The target is a DUF4157 domain-containing protein: MNTIRCRIKENSRLARLAAWKLKGSGAAIVFGNVIHLYGVSRGDFLANVPWVRHEVCHVKQYRKYGFWRFLWLYVAQWTRVGYRNISFEKEARLAERNAHELDGVEIT

The starting binder is a nanobody: QVQLVESGGGLVQAGGSLRLSCAASGFTFSDYAMNWFRRAPGKEREFVAAIDQTGSATFYTDSVQGRFTISRDHAKNTVSLQMNSLRPEDTAVYYCAALYNLDGRTIRYWGQGTRVTVSA

Computed backbone of the complex, before any changes:
């Protein structure tokens, strides 16, 4: 049985940089199995279940491709088609409405 | 158009149980994640529990994990919070909330709250 385990890190400097780029008061960025938050508490993040699904989708992408390969693929796409058109981001936006996205996922 | 009405609060002795209910009117729950928050006297509102649109994923704050259970009933358009093994620190006004994402924006609807008092 393969349970996907991921962690939340509040007040992350990495997520702070993402918040500046996204022009928002709160941001999340995923590296490996860690969801980094800035400007949003763990509780407020977890209350926003579609957002949780979005970020868990990225955790799954890291697991599918491997940490370094996923990063390389992500950056390669970003330089070719721009951030909005990255396939991994499109997949994560679709995941927001997938009722089964969190099946078998444990968040600590 | 969406209305959230909490019920089931009251006075209970420590170790007892209460079941809170939140009736939604308007649309079905299929489009909304549901939350419970609480505000204890002299403290800020804090997250208690969340349940996704289908009931397949639930999240709890650490202090209630294993004691509280959030559930939803699509036939009655209600979300419930079963609170077991109540402690005096669970004393608070409990709020139901509905969360809907539209075009990257989060829209939240809040109920008026129901008071829970847990006596020692």
């Amino acid at each position: 049985m393969n349970t996907i385990r991921c962690r939340i890190k509040e007040n992350s400097r990495l997520a702070r940089l993402a918040a500046w780029k996204l022009k928002g008061s709160g941001a999340a960025i995923v590296f490996g199995n860690v969801i980094h938050l800035y400007g949003v508490s763990r509780g407020d993040f977890l209350a926003n279940v579609p957002w949780v699904r979005h970020e868990v989708c990225h955790v799954k992408q890291y697991r599918k491709y491997g940490f370094w390969r996923f990063l390389w693929l992500y950056v390669a796409q970003w330089t070719r088609v721009g951030y909005r058109n990255i396939s991994f981001e499109k997949e994560a936006r679709l995941a927001e409405r997938n009722a089964h996205e969190l099946d078998g996922v444990e968040i600590t | 158009q969406v209305q959230l009405v909490e019920s089931g609060g009251g006075l209970v002795q420590a170790g007892g149980s209460l079941r809170l209910s939140c009736a939604a009117s308007g649309f079905t729950f299929s489009d909304y994640a549901m939350n419970w928050f609480r505000r204890a006297p002299g403290k800020e509102r804090e997250f208690v529990a969340a349940i996704d649109q289908t009931g397949s994923a639930t999240f709890y704050t650490d202090s209630v994990q294993g004691r509280f259970t959030i559930s939803r009933d699509h036939a009655k358009n209600t979300v419930s919070l079963q609170m077991n093994s109540l402690r005096p620190e669970d004393t608070a006004v409990y709020y139901c909330a509905a969360l809907y994402n539209l075009d990257g924006r989060t829209i939240r609807y809040w109920g008026q709250g129901t008071r829970v008092t847990v006596s020692a």

The site is mostly helical, spanning target Gly43 to Arg53 and a second stretch from Glu96 to Ile107. The nanobody meets it with its three CDR loops and part of its framework. Numbering runs sequentially along each chain, not by an antibody scheme. All structures and binding outcomes here are computer predictions, not measurements. Each candidate is compared with the template, the best design so far.

Problem: Tighter or looser binding after changing binder Tyr100 to Glu?

Solution: Looser, by prediction. This CDR3 tyrosine only grazes target Arg97. Glutamate might seem a natural partner for arginine, but the candidate cannot be placed reliably, so there is no evidence of a salt bridge.

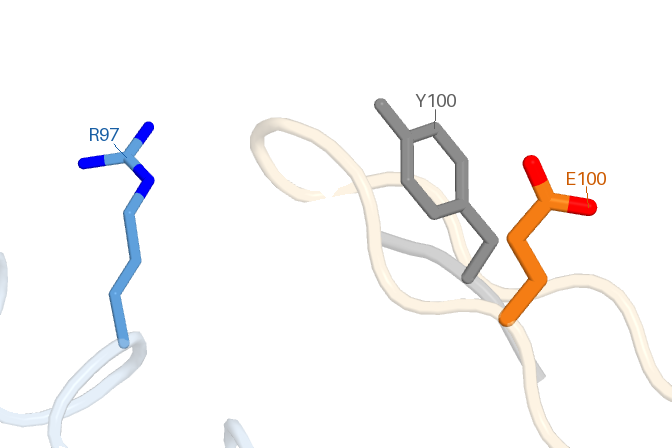
Tyr100 to Glu near target Arg97, with the old side chain gray, the new one orange and the target blue. Only one of the repeated predictions is pictured each time, with dashes for its possible hydrogen bonds; only those that persist from model to model count as bonds in the text.

Problem: What happens to affinity when binder Phe59 is changed to Arg?

Solution: Predicted affinity falls sharply. This CDR2 ring rests against target Leu46, Val49, Val52, Leu102 and Ile107. No dependable complex emerges with arginine, probably because a charge is costly to bury in so greasy a patch.

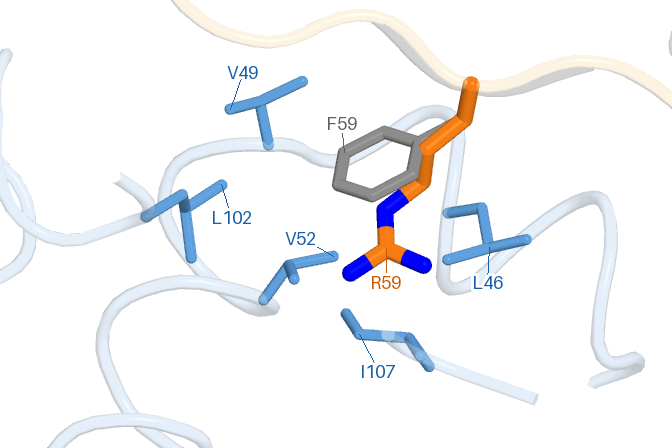
Phe59 to Arg, overlaid on the template's pose, with target Leu46, Val49, Val52, Leu102 and Ile107.

Problem: Say what binder Arg108 to Thr does to the interaction.

Solution: It greatly loosens the modelled interaction. Arg108, in CDR3, only brushes target Asp44, and the candidate's placement is uncertain. Lost charge attraction may matter, but so light a contact hardly explains the drop.

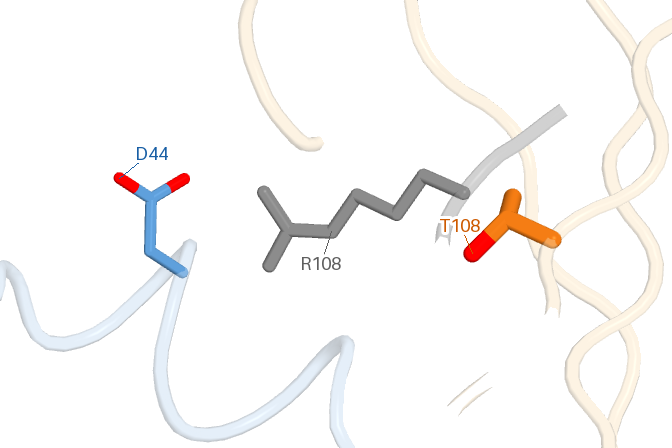
Arg108 to Thr beside target Asp44.

Problem: Claim: the candidate with Ala50 to Arg and Tyr100 to His binds better than the template. Agree or disagree?

Solution: Disagree; it is predicted to bind far worse, with no trustworthy arrangement. Binder Ala50, in CDR2, lies just against target Leu46, Ala47 and Val49, where arginine may not fit. The histidine could share the blame.

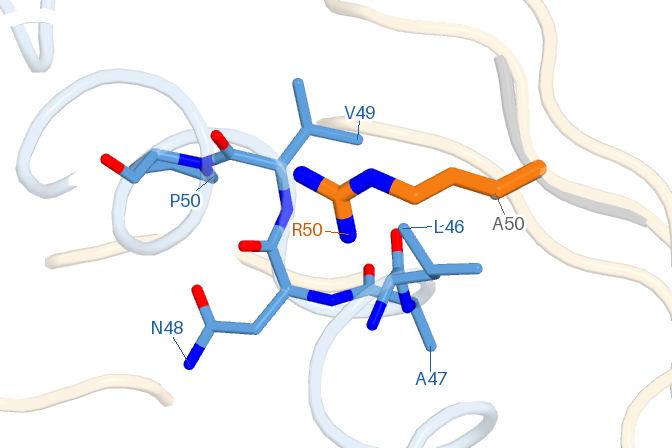
Ala50 to Arg, overlaid on the template's pose, with target Leu46 through Pro50.

Problem: Tighter or looser after binder Asn35 to Tyr?

Solution: Much looser, as computed. In CDR1, Asn35 nestles against target Ala47 and hydrogen-bonds to its backbone. The candidate has no clear placement; a bulky ring presumably cannot reproduce that short polar link.

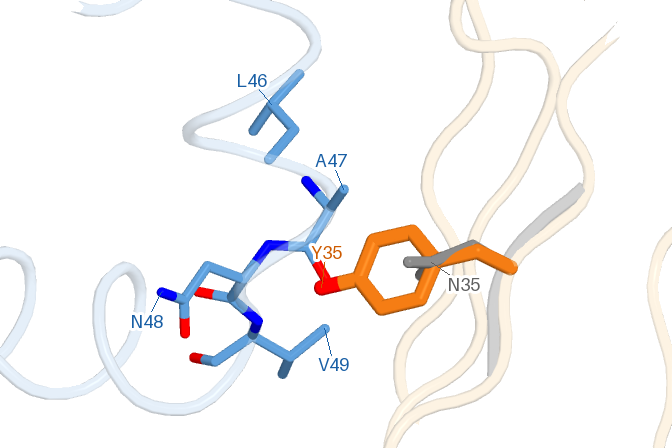
Asn35 to Tyr, overlaid on the template's pose, with target Leu46 through Val49.

Problem: What happens to affinity with binder Tyr100 to Trp?

Solution: Expected affinity falls. Tryptophan keeps an aromatic ring where tyrosine skims target Arg97, yet gives no reliable complex. The contacts don't reveal why tyrosine is preferred.

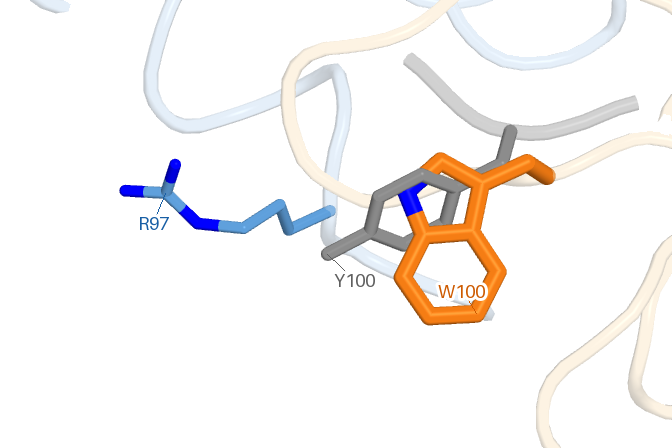
Tyr100 to Trp near target Arg97.

Problem: Say what binder Ala33 to Thr does to the interaction.

Solution: It tightens the predicted interaction greatly, and this candidate becomes the template. Both CDR1 side chains lean on target Val49, but branched threonine may fill the space better. Elsewhere, binder framework Arg45 gains a salt bridge to target Asp44, while binder Thr54 eases off target Ala99.

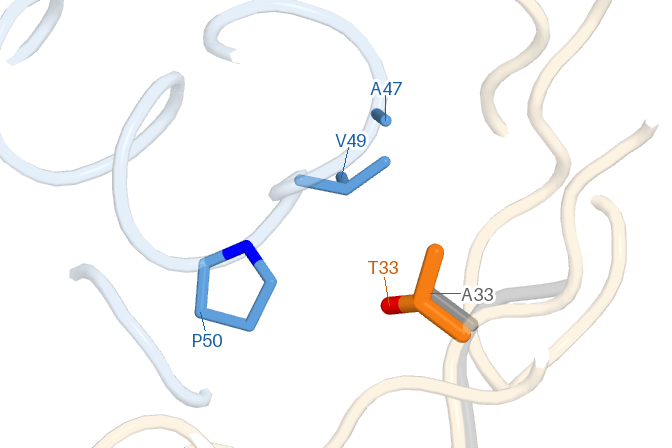
Ala33 to Thr with target Ala47, Val49 and Pro50.

Problem: Claim: Asn101 to Met with Leu102 to Val, both in CDR3, makes a better binder. Agree or disagree?

Solution: Agree, it is predicted to bind better, and both replacements carry forward. Binder position 101 gives up a hydrogen bond to target Asn48, keeps target Pro50 and adds target Trp51, nonpolar rings that suit methionine. Binder position 102 makes no lasting contact either way, so methionine looks the likelier cause, though neither is tested alone.

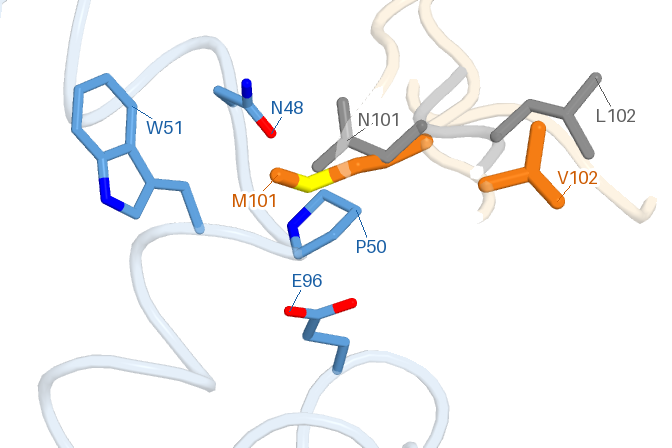
Asn101 to Met and Leu102 to Val, with target Asn48, Pro50, Trp51 and Glu96.

Problem: Tighter or looser after binder Asn35 to Asp?

Solution: Far looser in the prediction, with no settled placement. Aspartate matches asparagine in size but is charged and lacks its hydrogen-bond donor, which the backbone of target Ala47 probably needs.

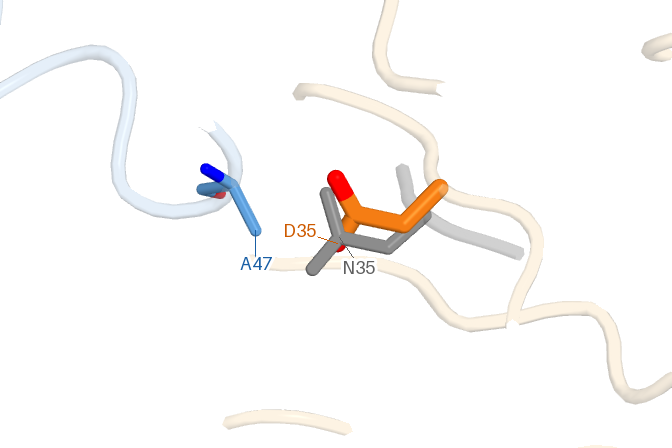
Asn35 to Asp beside target Ala47.

Problem: What happens to affinity when binder Thr33 is changed to Met?

Solution: Computed affinity falls steeply. Methionine keeps target Val49 and reaches Pro50, but binder Asp52 loses its packing against that valine, and binder Met101 trades target Trp51 for Glu96. The longer side chain seems to disturb its neighbours.

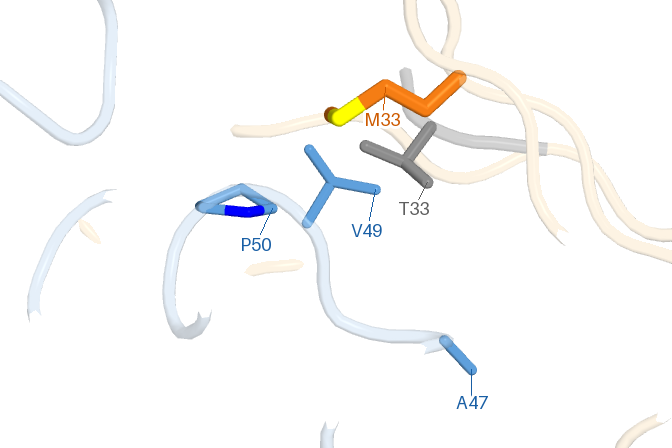
Thr33 to Met with target Ala47, Val49 and Pro50.

Problem: Say what binder Asn35 to Met does to the interaction.

Solution: It severely loosens the predicted interaction and leaves the geometry uncertain. Methionine cannot donate a hydrogen bond to target Ala47. With aromatic, acidic and nonpolar replacements all faring badly, the small amide itself appears important.

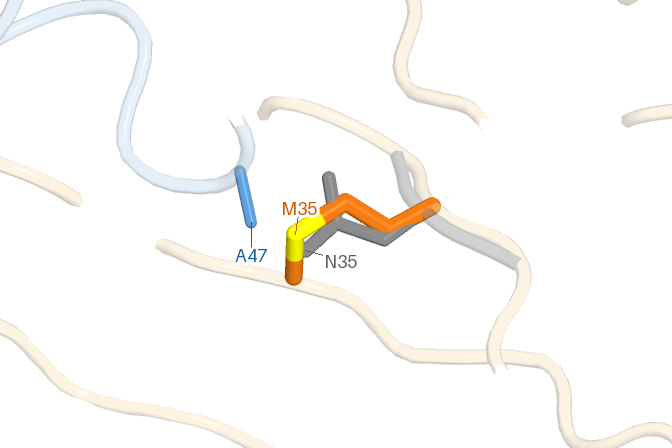
Asn35 to Met, overlaid on the template's pose, beside target Ala47.

Problem: Claim: Ala57 to Gly with Phe59 to Leu, both in CDR2, improves the binder. Agree or disagree?

Solution: Disagree; modelled binding is far worse. Leucine holds target Leu46, Val52 and Leu102 but misses Val49 and Ile107. Glycine swaps alanine's faint contact with target Leu102 for faint ones with Val49, Arg53 and Ala99. Despite some new packing elsewhere, binder Gln53 and Ser56 lose their hydrogen bonds and binder Thr33 slips off target Val49. An underfilled patch and a floppier loop could both contribute.

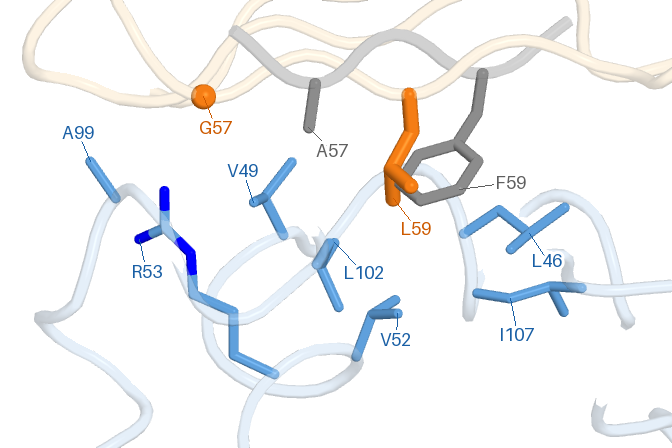
Ala57 to Gly and Phe59 to Leu, with target residues including Leu46, Val49, Val52, Leu102 and Ile107.

Problem: Tighter or looser after binder Thr33 to Ile and Asp52 to Thr?

Solution: Much looser, by prediction. Isoleucine touches target Pro50 as well as Val49. In CDR2, Thr52 forfeits the salt bridge to target Arg53 and only skims Val49. Binder Asn35 and Ser56 also lose their bonds to the target backbone, and new polar links to target Arg42 and Asp103 apparently don't compensate. Either replacement could be responsible.

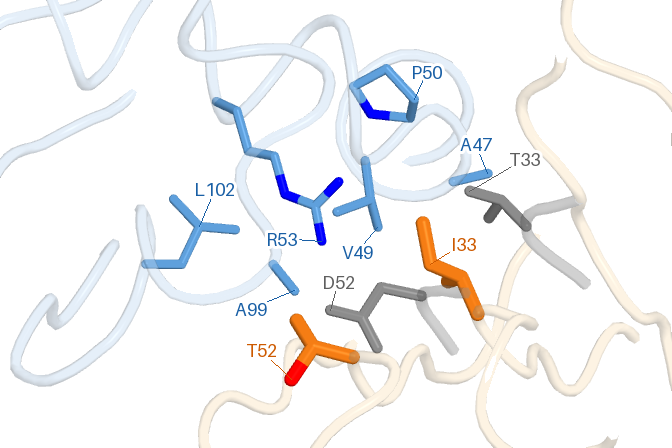
Thr33 to Ile and Asp52 to Thr, with target residues including Val49, Pro50 and Arg53.

Problem: What happens to affinity with binder Ala50 to Tyr?

Solution: Predicted affinity plunges, and no convincing complex forms. Alanine already reaches the edge of target Leu46, Ala47 and Val49, so the likely trouble is lack of room, consistent with the earlier arginine candidate.

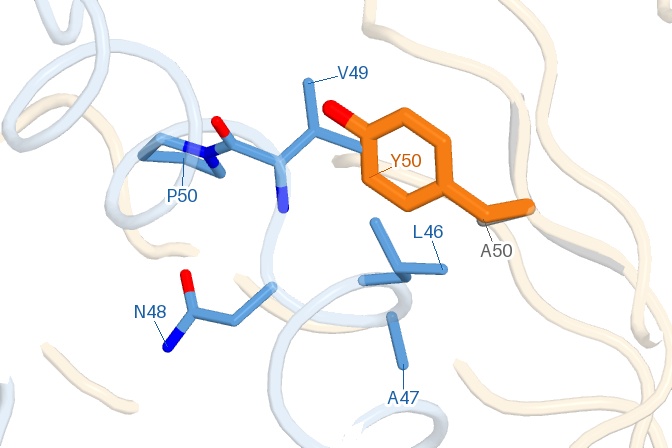
Ala50 to Tyr, overlaid on the template's pose, with target Leu46 through Pro50.

Problem: Say what binder Ser56 to Asp does to the interaction.

Solution: It loosens the computed interaction. This CDR2 serine hydrogen-bonds to the backbone of target Ala99, whereas aspartate finds no stable contact. The hydroxyl probably serves as a donor, a role a carboxylate cannot fill.

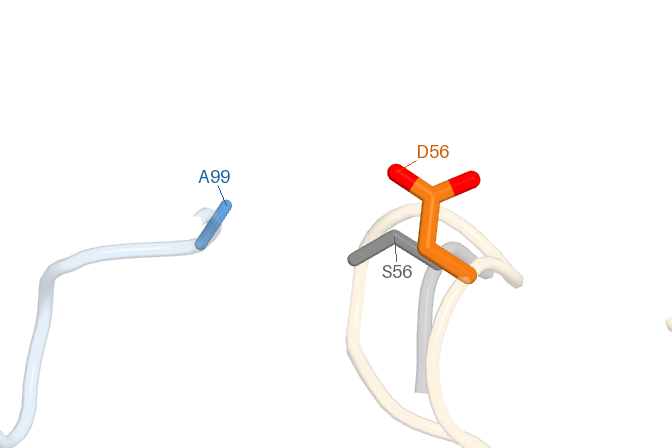
Ser56 to Asp beside target Ala99.

Problem: Claim: the Asp52 to Ser candidate is a better binder than the template. Agree or disagree?

Solution: Disagree; it is expected to bind worse. Aspartate's salt bridge to target Arg53 and packing against Val49 dwindle to glancing contacts, and binder Met101 loses target Trp51. Together with the threonine candidate, this suggests that the negative charge is useful.

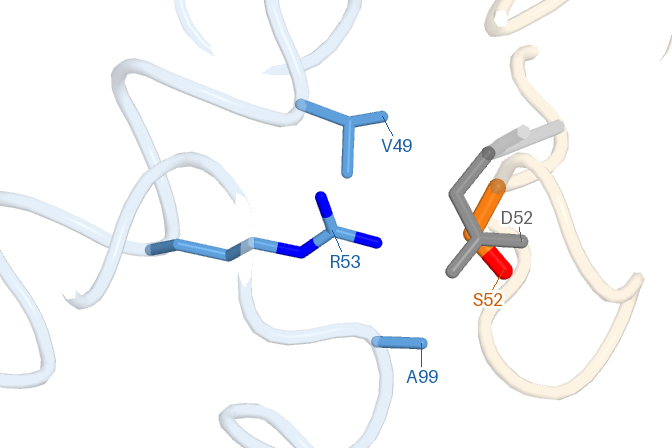
Asp52 to Ser with target Val49, Arg53 and Ala99.

Problem: Tighter or looser after binder Thr54 to Tyr?

Solution: Tighter, as predicted, and the replacement is kept. In CDR2, threonine scarcely reaches target Ala99. Tyrosine lies against target Arg53, Arg97 and Ala99 and hydrogen-bonds to the Arg97 backbone, its ring and hydroxyl plausibly suiting this arginine-lined surface. Binder Gln53 loses its hydrogen bond to target Arg53, but binder Asp52 now packs against that arginine, and binder Met101 adds target Glu96.

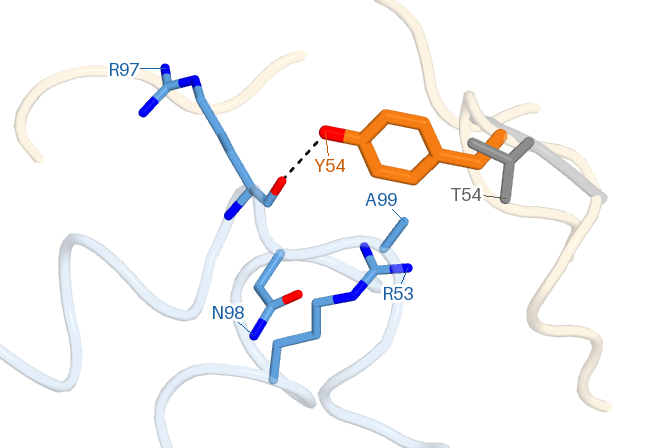
Thr54 to Tyr with target Arg53, Arg97, Asn98 and Ala99.

The best design overall combines Ala33 to Thr, Thr54 to Tyr, Asn101 to Met and Leu102 to Val, and is predicted to bind far better than the start.

Its sequence is: QVQLVESGGGLVQAGGSLRLSCAASGFTFSDYTMNWFRRAPGKEREFVAAIDQYGSATFYTDSVQGRFTISRDHAKNTVSLQMNSLRPEDTAVYYCAALYMVDGRTIRYWGQGTRVTVSA

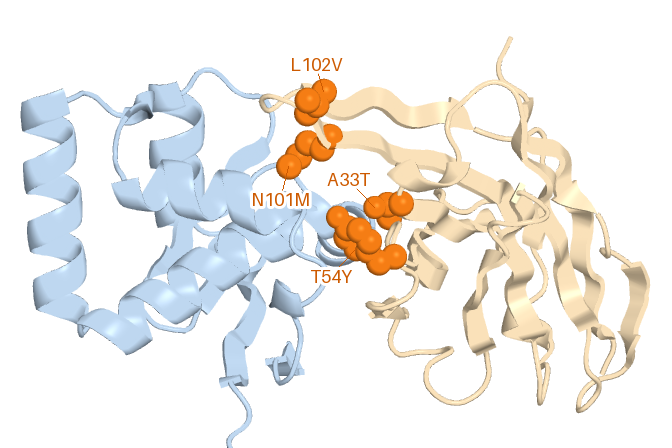
The final complex, with the target pale blue, the binder pale orange and the side chains that differ from the start as orange spheres.

For this target, the predictions favor a large aromatic at binder position 59, where phenylalanine covers the hydrophobic patch, and compact side chains around target Ala47 and Val49: threonine at 33, asparagine at 35 and alanine at 50. They also favor aspartate at binder position 52 to pair with target Arg53, and serine at 56 to bond with the target backbone. Longer reach appears to pay with binder Tyr54 and probably Met101, the latter tested only alongside Val102.

The predictions argue against bulk at binder positions 35 and 50, a long side chain at 33, a positive charge at 59, and an acid in place of the likely donors at 35 and 56. They also favor keeping binder Tyr100 and Arg108, even though both touch the target only lightly.